The target was the transcriptional repressor of PBSX genes, from Bacillaceae.

Target sequence: MFPNRLKMLRLQKKLTHQDMADFLGITRQGYSKYENGQSQPDIDTINKLAEFFNVTTDYLLGRTDDPTPPEQDDIPEELKDPELGLFFKELAEAPEERREQLLKIWEILKSEGDRKTKDK

Starting minibinder sequence: SSEFEEEFARIQVEFARMVKRRMKEKGISKTQALAETAFELIEKLAEKAKAGEITKKQKRRLSRYLIRKLIRFLRANQ

Backbone model:
């Protein structure tokens, strides 16, 4: 069930095996094995595919014929974090004149995210 | 399938390609490549919406996807 549904979803988006492989960060041959039933993707990959195609994991796995995900908040739980979420939400919806100020703040956050100073 | 859904999927694939290319060509971290790529695409989406090449709804959905990818990655690398 999964290999056939994966193939159908890909073809509906008019994507190639190479497109899917690039999205998943794997080789084209690795992706082909998913569609041919020669390899089983891990749970993280199944979740990425479900999100990419905007369907439930149950639909992908053939447990239901209803592809519709449950109605949920469009904002990930991570965006609800006051330290990060508000910043990125505002960037996505900001007027152009505010965007440069937000990008400067983001450069500071990138610098802190790349450092391993205090937790060693 | 709808033209927007096809374009949305195409942009997600291109986003992944751009991040990988940036890491390789600039020798920068995945965090830095994700941020640079997301900001560049968000700016281009705003320009396209002003030019009428995409709708405001399309711009919002694509921008939210890019930000969501950044947030998830930053949290996973804490």
């Amino acid at each position: 069930m999964f290999p056939n549904r994966l193939k159908m979803l890909r073809l509906q988006k008019k994507l190639t095996h190479q497109d899917m492989a690039d999205f998943l960060g794997i080789t084209r041959q690795g992706y082909s094995k998913y569609e041919n039933g020669q390899s089983q993707p891990d749970i993280d990959t199944i979740n990425k595919l479900a999100e990419f195609f905007n369907v439930t994991t149950d639909y992908l796995l053939g447990r239901t014929d209803d592809p519709t995900p449950p109605e949920q908040d469009d904002i990930p739980e991570e965006l609800k974090d006051p330290e990060l979420g508000l910043f990125f939400k505002e960037l996505a919806e900001a007027p152009e004149e505010r965007r440069e100020q937000l990008l400067k703040i983001w450069e500071i956050l990138k610098s802190e995210g790349d450092r391993k100073t205090k937790d060693k | 399938s709808s033209e927007f859904e096809e374009e949305f999927a195409r942009i997600q694939v291109e986003f992944a390609r751009m991040v990988k290319r940036r890491m390789k060509e600039k020798g920068i971290s995945k965090t830095q490549a994700l941020a640079e790529t997301a900001f560049e695409l968000i700016e281009k989406l705003a320009e396209k919406a002003k030019a009428g090449e995409i709708t405001k709804k399309q711009k919002r959905r694509l921008s939210r996807y890019l930000i969501r990818k950044l947030i998830r990655f930053l949290r996973a690398n804490q």

All structures and binding outcomes described here were computed, not measured.

The first candidate carried E5Y, in the binder's first helix, and the predicted verdict was a loss. Neither the starting design nor this version, with an aromatic ring replacing an acid, could be placed reliably on the target, so no contact explained the difference. The starting design remained the parent sequence.

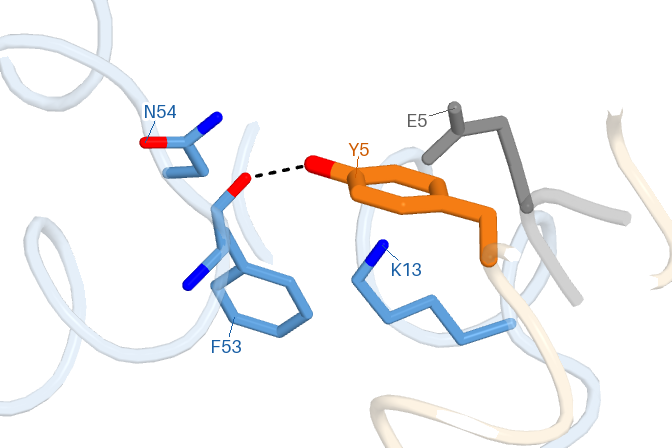
Binder swap E5Y, with the old side chain gray, the new one orange and target residues K13, F53 and N54 blue. These views use one predicted model apiece and draw its polar contacts as dashes; the text counts only contacts that most of the models share.

For R10K/A16R/S29R, the predicted change in binding was a decrease. These swaps exchanged one basic residue for another in helix 1 and added two arginines, one in that helix and one in a loop. The binder still lacked a dependable pose, leaving the cause unknown, and the swaps were dropped.

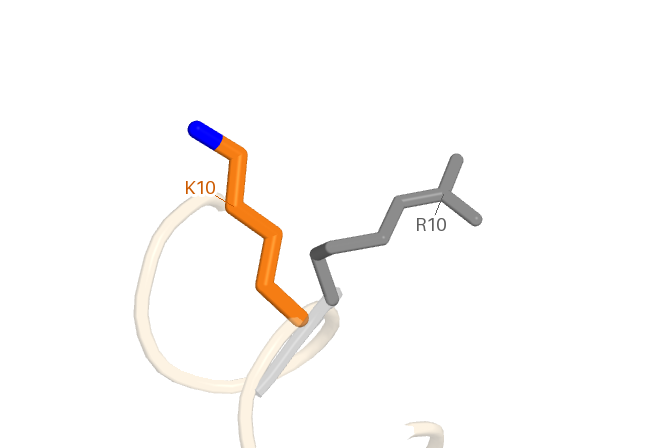
Binder swap R10K, with the old binder laid onto the new pose and no target residue near enough to draw.

Introduced into helix 1, Q12K improved the predicted affinity. A defined pose emerged, in which the lysine lay against target F52 and formed a hydrogen bond to its backbone. Lysine plausibly suited this site because its long hydrocarbon stem can rest on an aromatic ring while its amine reaches a carbonyl oxygen. This candidate became the parent sequence.

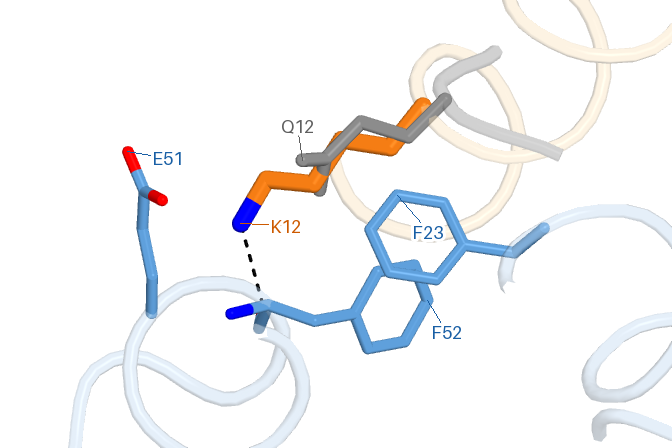
Binder swap Q12K beside target F23, E51 and F52.

The computed verdict on R10W/K12W/R17K/I71W was a large loss. In the parent sequence, binder R10 had bonded to the backbone of target K14 and paired with D19, while binder R17 had formed salt bridges with target D19 and D22. Binder K12 had held target F52, and I71 in helix 3 had nestled against target E78, L79 and F88. With all four altered, three to bulky tryptophan, no reliable pose remained. No single swap could be blamed, and none was kept.

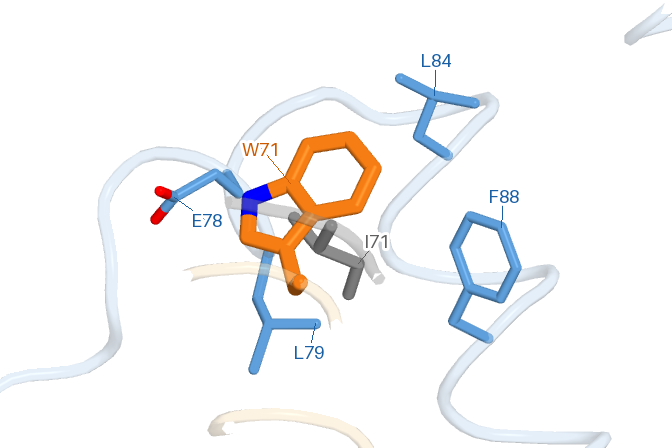
Binder swap I71W, with the variant laid onto the earlier pose near target E78, L79, L84 and F88.

Predicted binding decreased sharply with A9W. The small alanine in helix 1 had fitted against target K13 and F52, whereas the tryptophan version could not be placed with confidence. A space suited to a methyl group probably had no room for an indole ring, and alanine was retained.

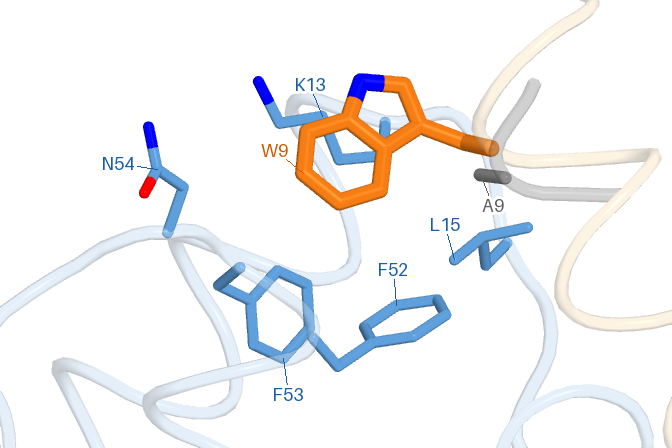
Binder swap A9W among target K13, L15, F52, F53 and N54.

Placed farther along helix 1, K20R raised the modelled affinity. The lysine had made no lasting contact, but in a shifted pose the arginine leaned on target D22 and donated a hydrogen bond to its backbone. Arginine's longer reach and broad, donor-rich tip likely made that bond possible. The swap joined the parent sequence.

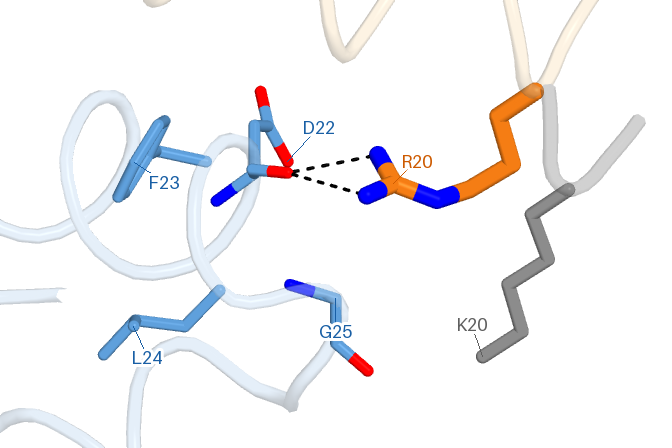
Binder swap K20R beside target D22, F23, L24 and G25.

E6I/A46K/R64A was assessed next, and the predicted verdict was a gain. In helix 1, I6 gave up the glutamate's salt bridge to target K14 but still lay against K13 and K14, whose lysine stems offer a nonpolar surface. Binder position 46, in helix 2, had no persistent contact before or after. As the pose moved, position 64 in helix 3 changed its target partner from I75 to P76. The credit could not be divided, and all three swaps were carried forward.

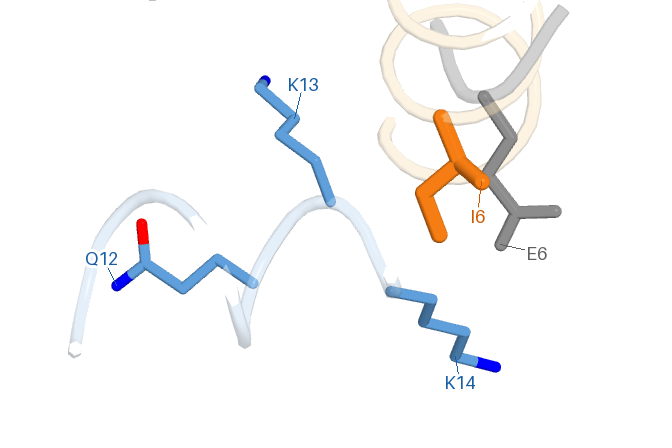
Binder swap E6I beside target Q12, K13 and K14.

For K12E/F39L/R60F/S63E, the computed change in binding was a large decrease. Binder E12 still touched target F52 but lost the backbone hydrogen bond, as expected of a carboxylate with no hydrogen to donate. The pose shifted, position 39 in helix 2 let go of target L91, and binder I71 parted from target E78. Positions 60 and 63 in helix 3 had no stable partners in either design. The lost bond was one plausible cause among several, and the parent sequence stood.

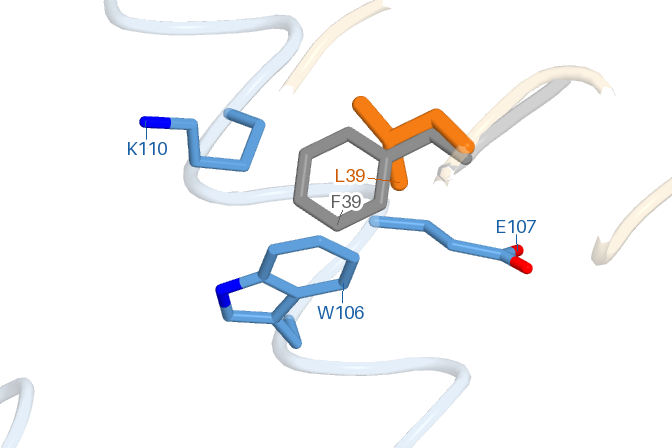
Binder swap F39L, with the old binder laid onto the new pose near target W106, E107 and K110.

Introduced together, K12Q/A49V/A64R weakened the predicted affinity. Binder Q12 rested on target F52 without bonding to its backbone, the restored R64 lost alanine's contact with target P76, and position 49 in helix 2 stayed unengaged. The altered pose brought binder I67 against target F88, but that apparently did not compensate. The candidate was set aside.

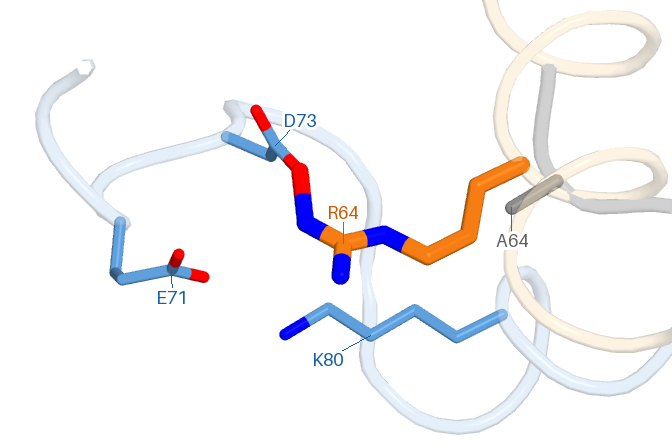
Binder swap A64R, with the old binder laid onto the new pose near target E71, D73 and K80.

The modelled verdict on K12M alone was a loss. Methionine resembles the stem of lysine without the amine, and it preserved the packing against target F52 but not the hydrogen bond. In the shifted pose, binder E5 gained a salt bridge to target K13, while binder R10 lost its bridge to target D19. Binder F39 also left target L91, and binder A64 slid from target P76 to I75. Nonpolar contact alone seemed insufficient at position 12, and lysine stayed.

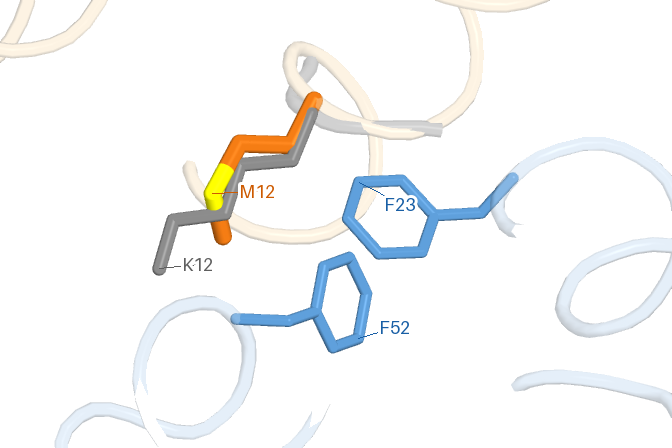
Binder swap K12M, with the old binder laid onto the new pose near target F23 and F52.

With V13R, predicted binding fell steeply. The valine in helix 1 had been tucked against target L15, D19 and F52, and its replacement left no trustworthy pose. Although arginine might in principle pair with that aspartate, it was probably too long and too polar for this partly hydrophobic recess. Valine was kept.

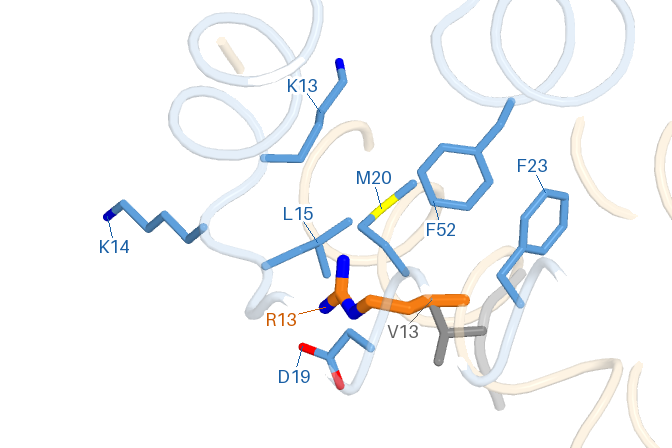
Binder swap V13R, with the variant laid onto the earlier pose among target residues including L15, D19, F23 and F52.

Made in helix 2, F39A improved the computed affinity. The phenylalanine had touched target L91, whereas the alanine had no regular partner, so the local contacts did not explain the gain. Removing the ring may have let the binder settle differently, since the pose did move. This candidate became the parent sequence.

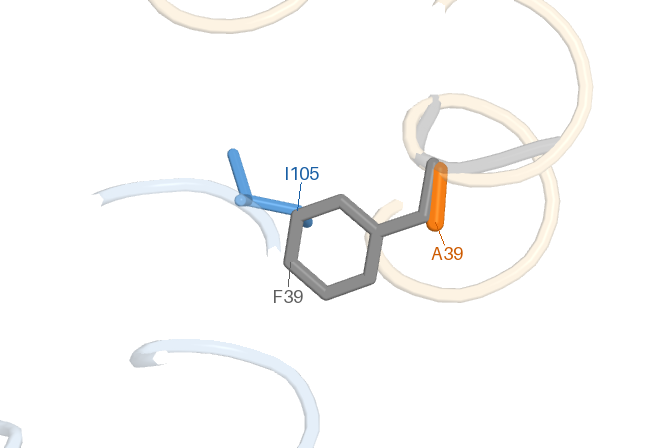
Binder swap F39A, with the old binder laid onto the new pose near target I105.

For F15L, in helix 1, the predicted verdict was a loss. Neither side chain engaged the target consistently, so the interface offered no explanation. The larger phenylalanine may have helped support the binder's own fold, and it remained in place.

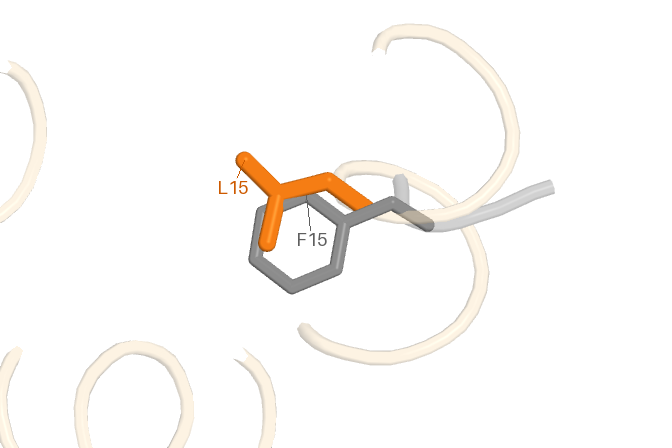
Binder swap F15L, with no target residue near enough to draw.

Predicted binding showed essentially no change with I11M/K30E/S63A. These positions, one in each helix, made no sustained contact with the target before or after, although the pose shifted. That may be why even a charge reversal was tolerated within this set. The parent sequence was left as it was.

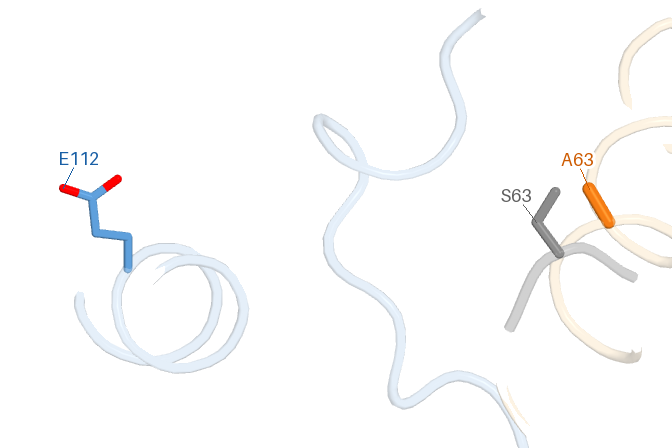
Binder swap S63A near target E112.

Built into the binder, I6Q/V13E/R20H/T31K severely compromised the predicted affinity. Binder I6 had lain on target K13 and K14, binder V13 on target D19 and F52, and binder R20 had bonded to the backbone of target D22. Only T31, in helix 2, had lacked a steady partner. Afterward no credible pose remained. A glutamate beside the acidic target D19 was a likely liability, though its effect was not isolated, and the whole set was discarded.

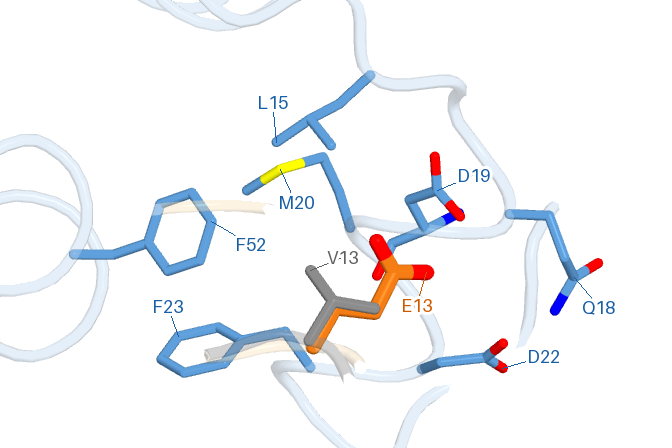
Binder swap V13E, with the variant laid onto the earlier pose among target residues including L15, D19, D22 and F52.

The computed verdict on L74I was neutral. The leucine in helix 3 had only grazed target L102, and in a shifted pose its isomer made no lasting contact. So marginal a touch probably contributed little, and the swap was not adopted.

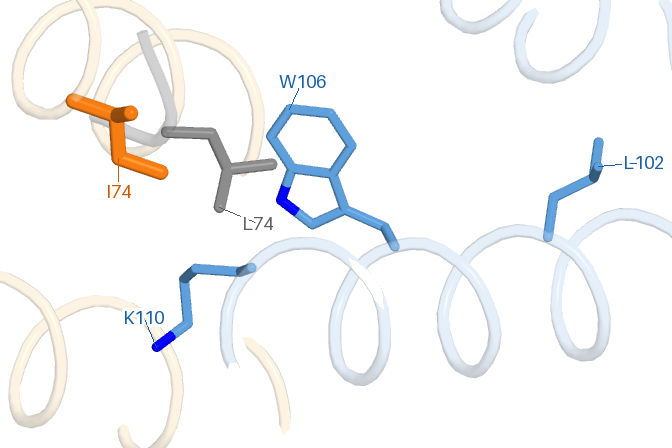
Binder swap L74I near target L102, W106 and K110.

For A9S/I42V/R60K, the modelled change in binding was a decrease. Binder S9 kept alanine's contacts with target K13 and F52, while positions 42 and 60, in helices 2 and 3, had no firm partners in either design. The pose moved, however, and binder K69 lost its salt bridge to target E51. Either that loss or a polar hydroxyl in the snug site at position 9 could have mattered. The parent sequence was retained.

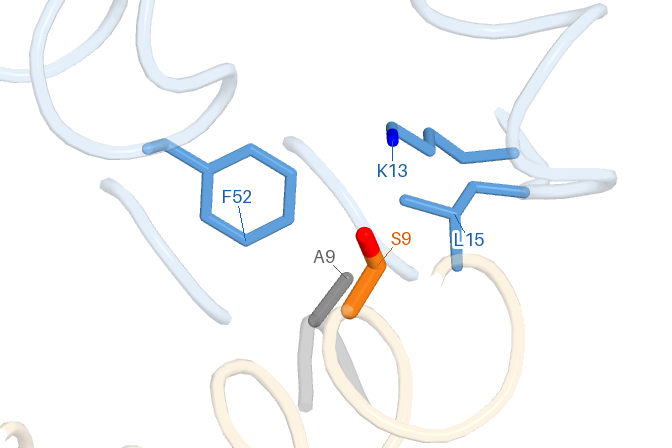
Binder swap A9S beside target K13, L15 and F52.

Introduced as a group, I11M/K59Q/L62M/K69Q enhanced the predicted affinity. In helix 3, Q69 replaced the lysine's salt bridge to target E51 with a hydrogen bond, which an amide can readily donate to a carboxylate, and binder Q59 just brushed target E112. Binder positions 11 and 62 remained without stable target contacts. These modest differences did not clearly explain the gain or single out a swap, and all four entered the parent sequence.

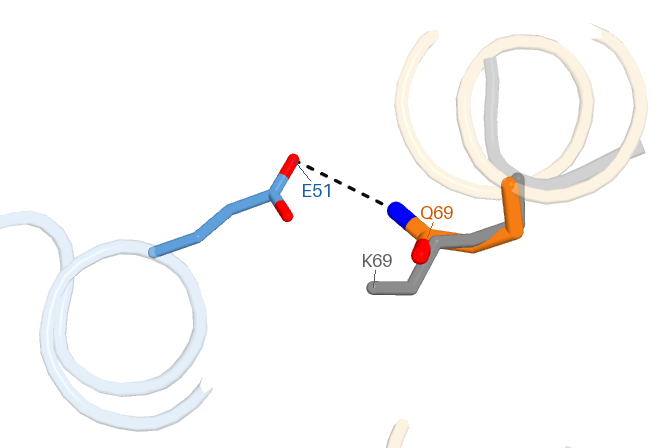
Binder swap K69Q beside target E51.

K12Q was then assessed on its own, and the predicted verdict was a loss. The glutamine lay against target F23 as well as F52, and binder R20 gained packing against target D22, but the hydrogen bond to the F52 backbone disappeared. Glutamine can donate such bonds, so its shorter reach or lack of charge was the likelier shortcoming. As with glutamate and methionine, packing did not appear to substitute for lysine's amine, and K12 was kept.

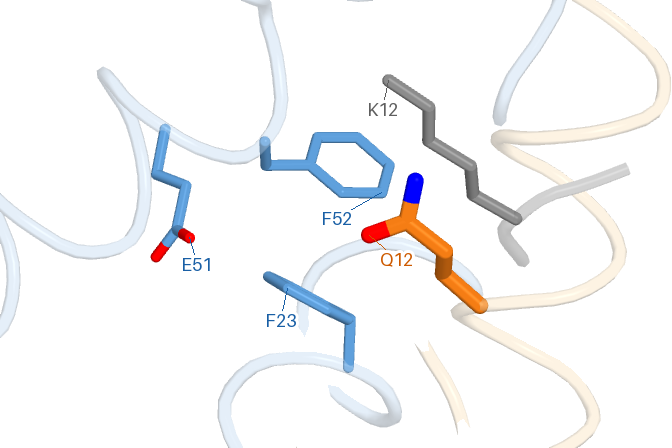
Binder swap K12Q beside target F23, E51 and F52.

The best design overall carried E6I/I11M/Q12K/K20R/F39A/A46K/K59Q/L62M/R64A/K69Q. It had a confidently modelled interface and was predicted to bind far better than the starting design.

Final sequence: SSEFEIEFARMKVEFARMVRRRMKEKGISKTQALAETAAELIEKLKEKAKAGEITKKQQRRMSAYLIRQLIRFLRANQ

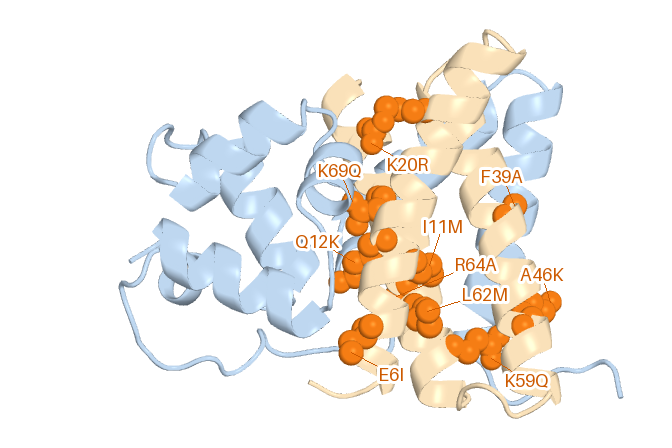
The whole final complex, with the target pale blue, the binder pale orange and side chains that differ from the start as orange spheres.

The predictions favored a binder whose first helix lay along target K13, K14, D19, D22, F23 and F52. The clearest preference was for lysine at binder position 12, which both packed against target F52 and bonded to its backbone. Around it, compact nonpolar side chains were favored at binder A9 and V13, with A16 resting on target F23. Binder R17 supplied positive charge for target D19 and D22, and arginine was preferred to lysine at position 20, where it reached the backbone of target D22. Binder I6 covered target K13 and K14, although its benefit was never isolated.

The other helices completed the modelled interface, with less direct evidence for each choice. Hydrophobic binder I42, I67 and L70 met the target patch of L102, I105, I108 and L109. Binder Q69 and R72 offered a hydrogen bond donor and a positive charge to target E51, while binder T31 and R68 leaned on target R98 and E78, respectively. Away from steady contact, the predictions preferred alanine to phenylalanine at binder position 39 and phenylalanine to leucine at 15. They disfavored bulk at position 9, charge at position 13 and every tested replacement for lysine at position 12.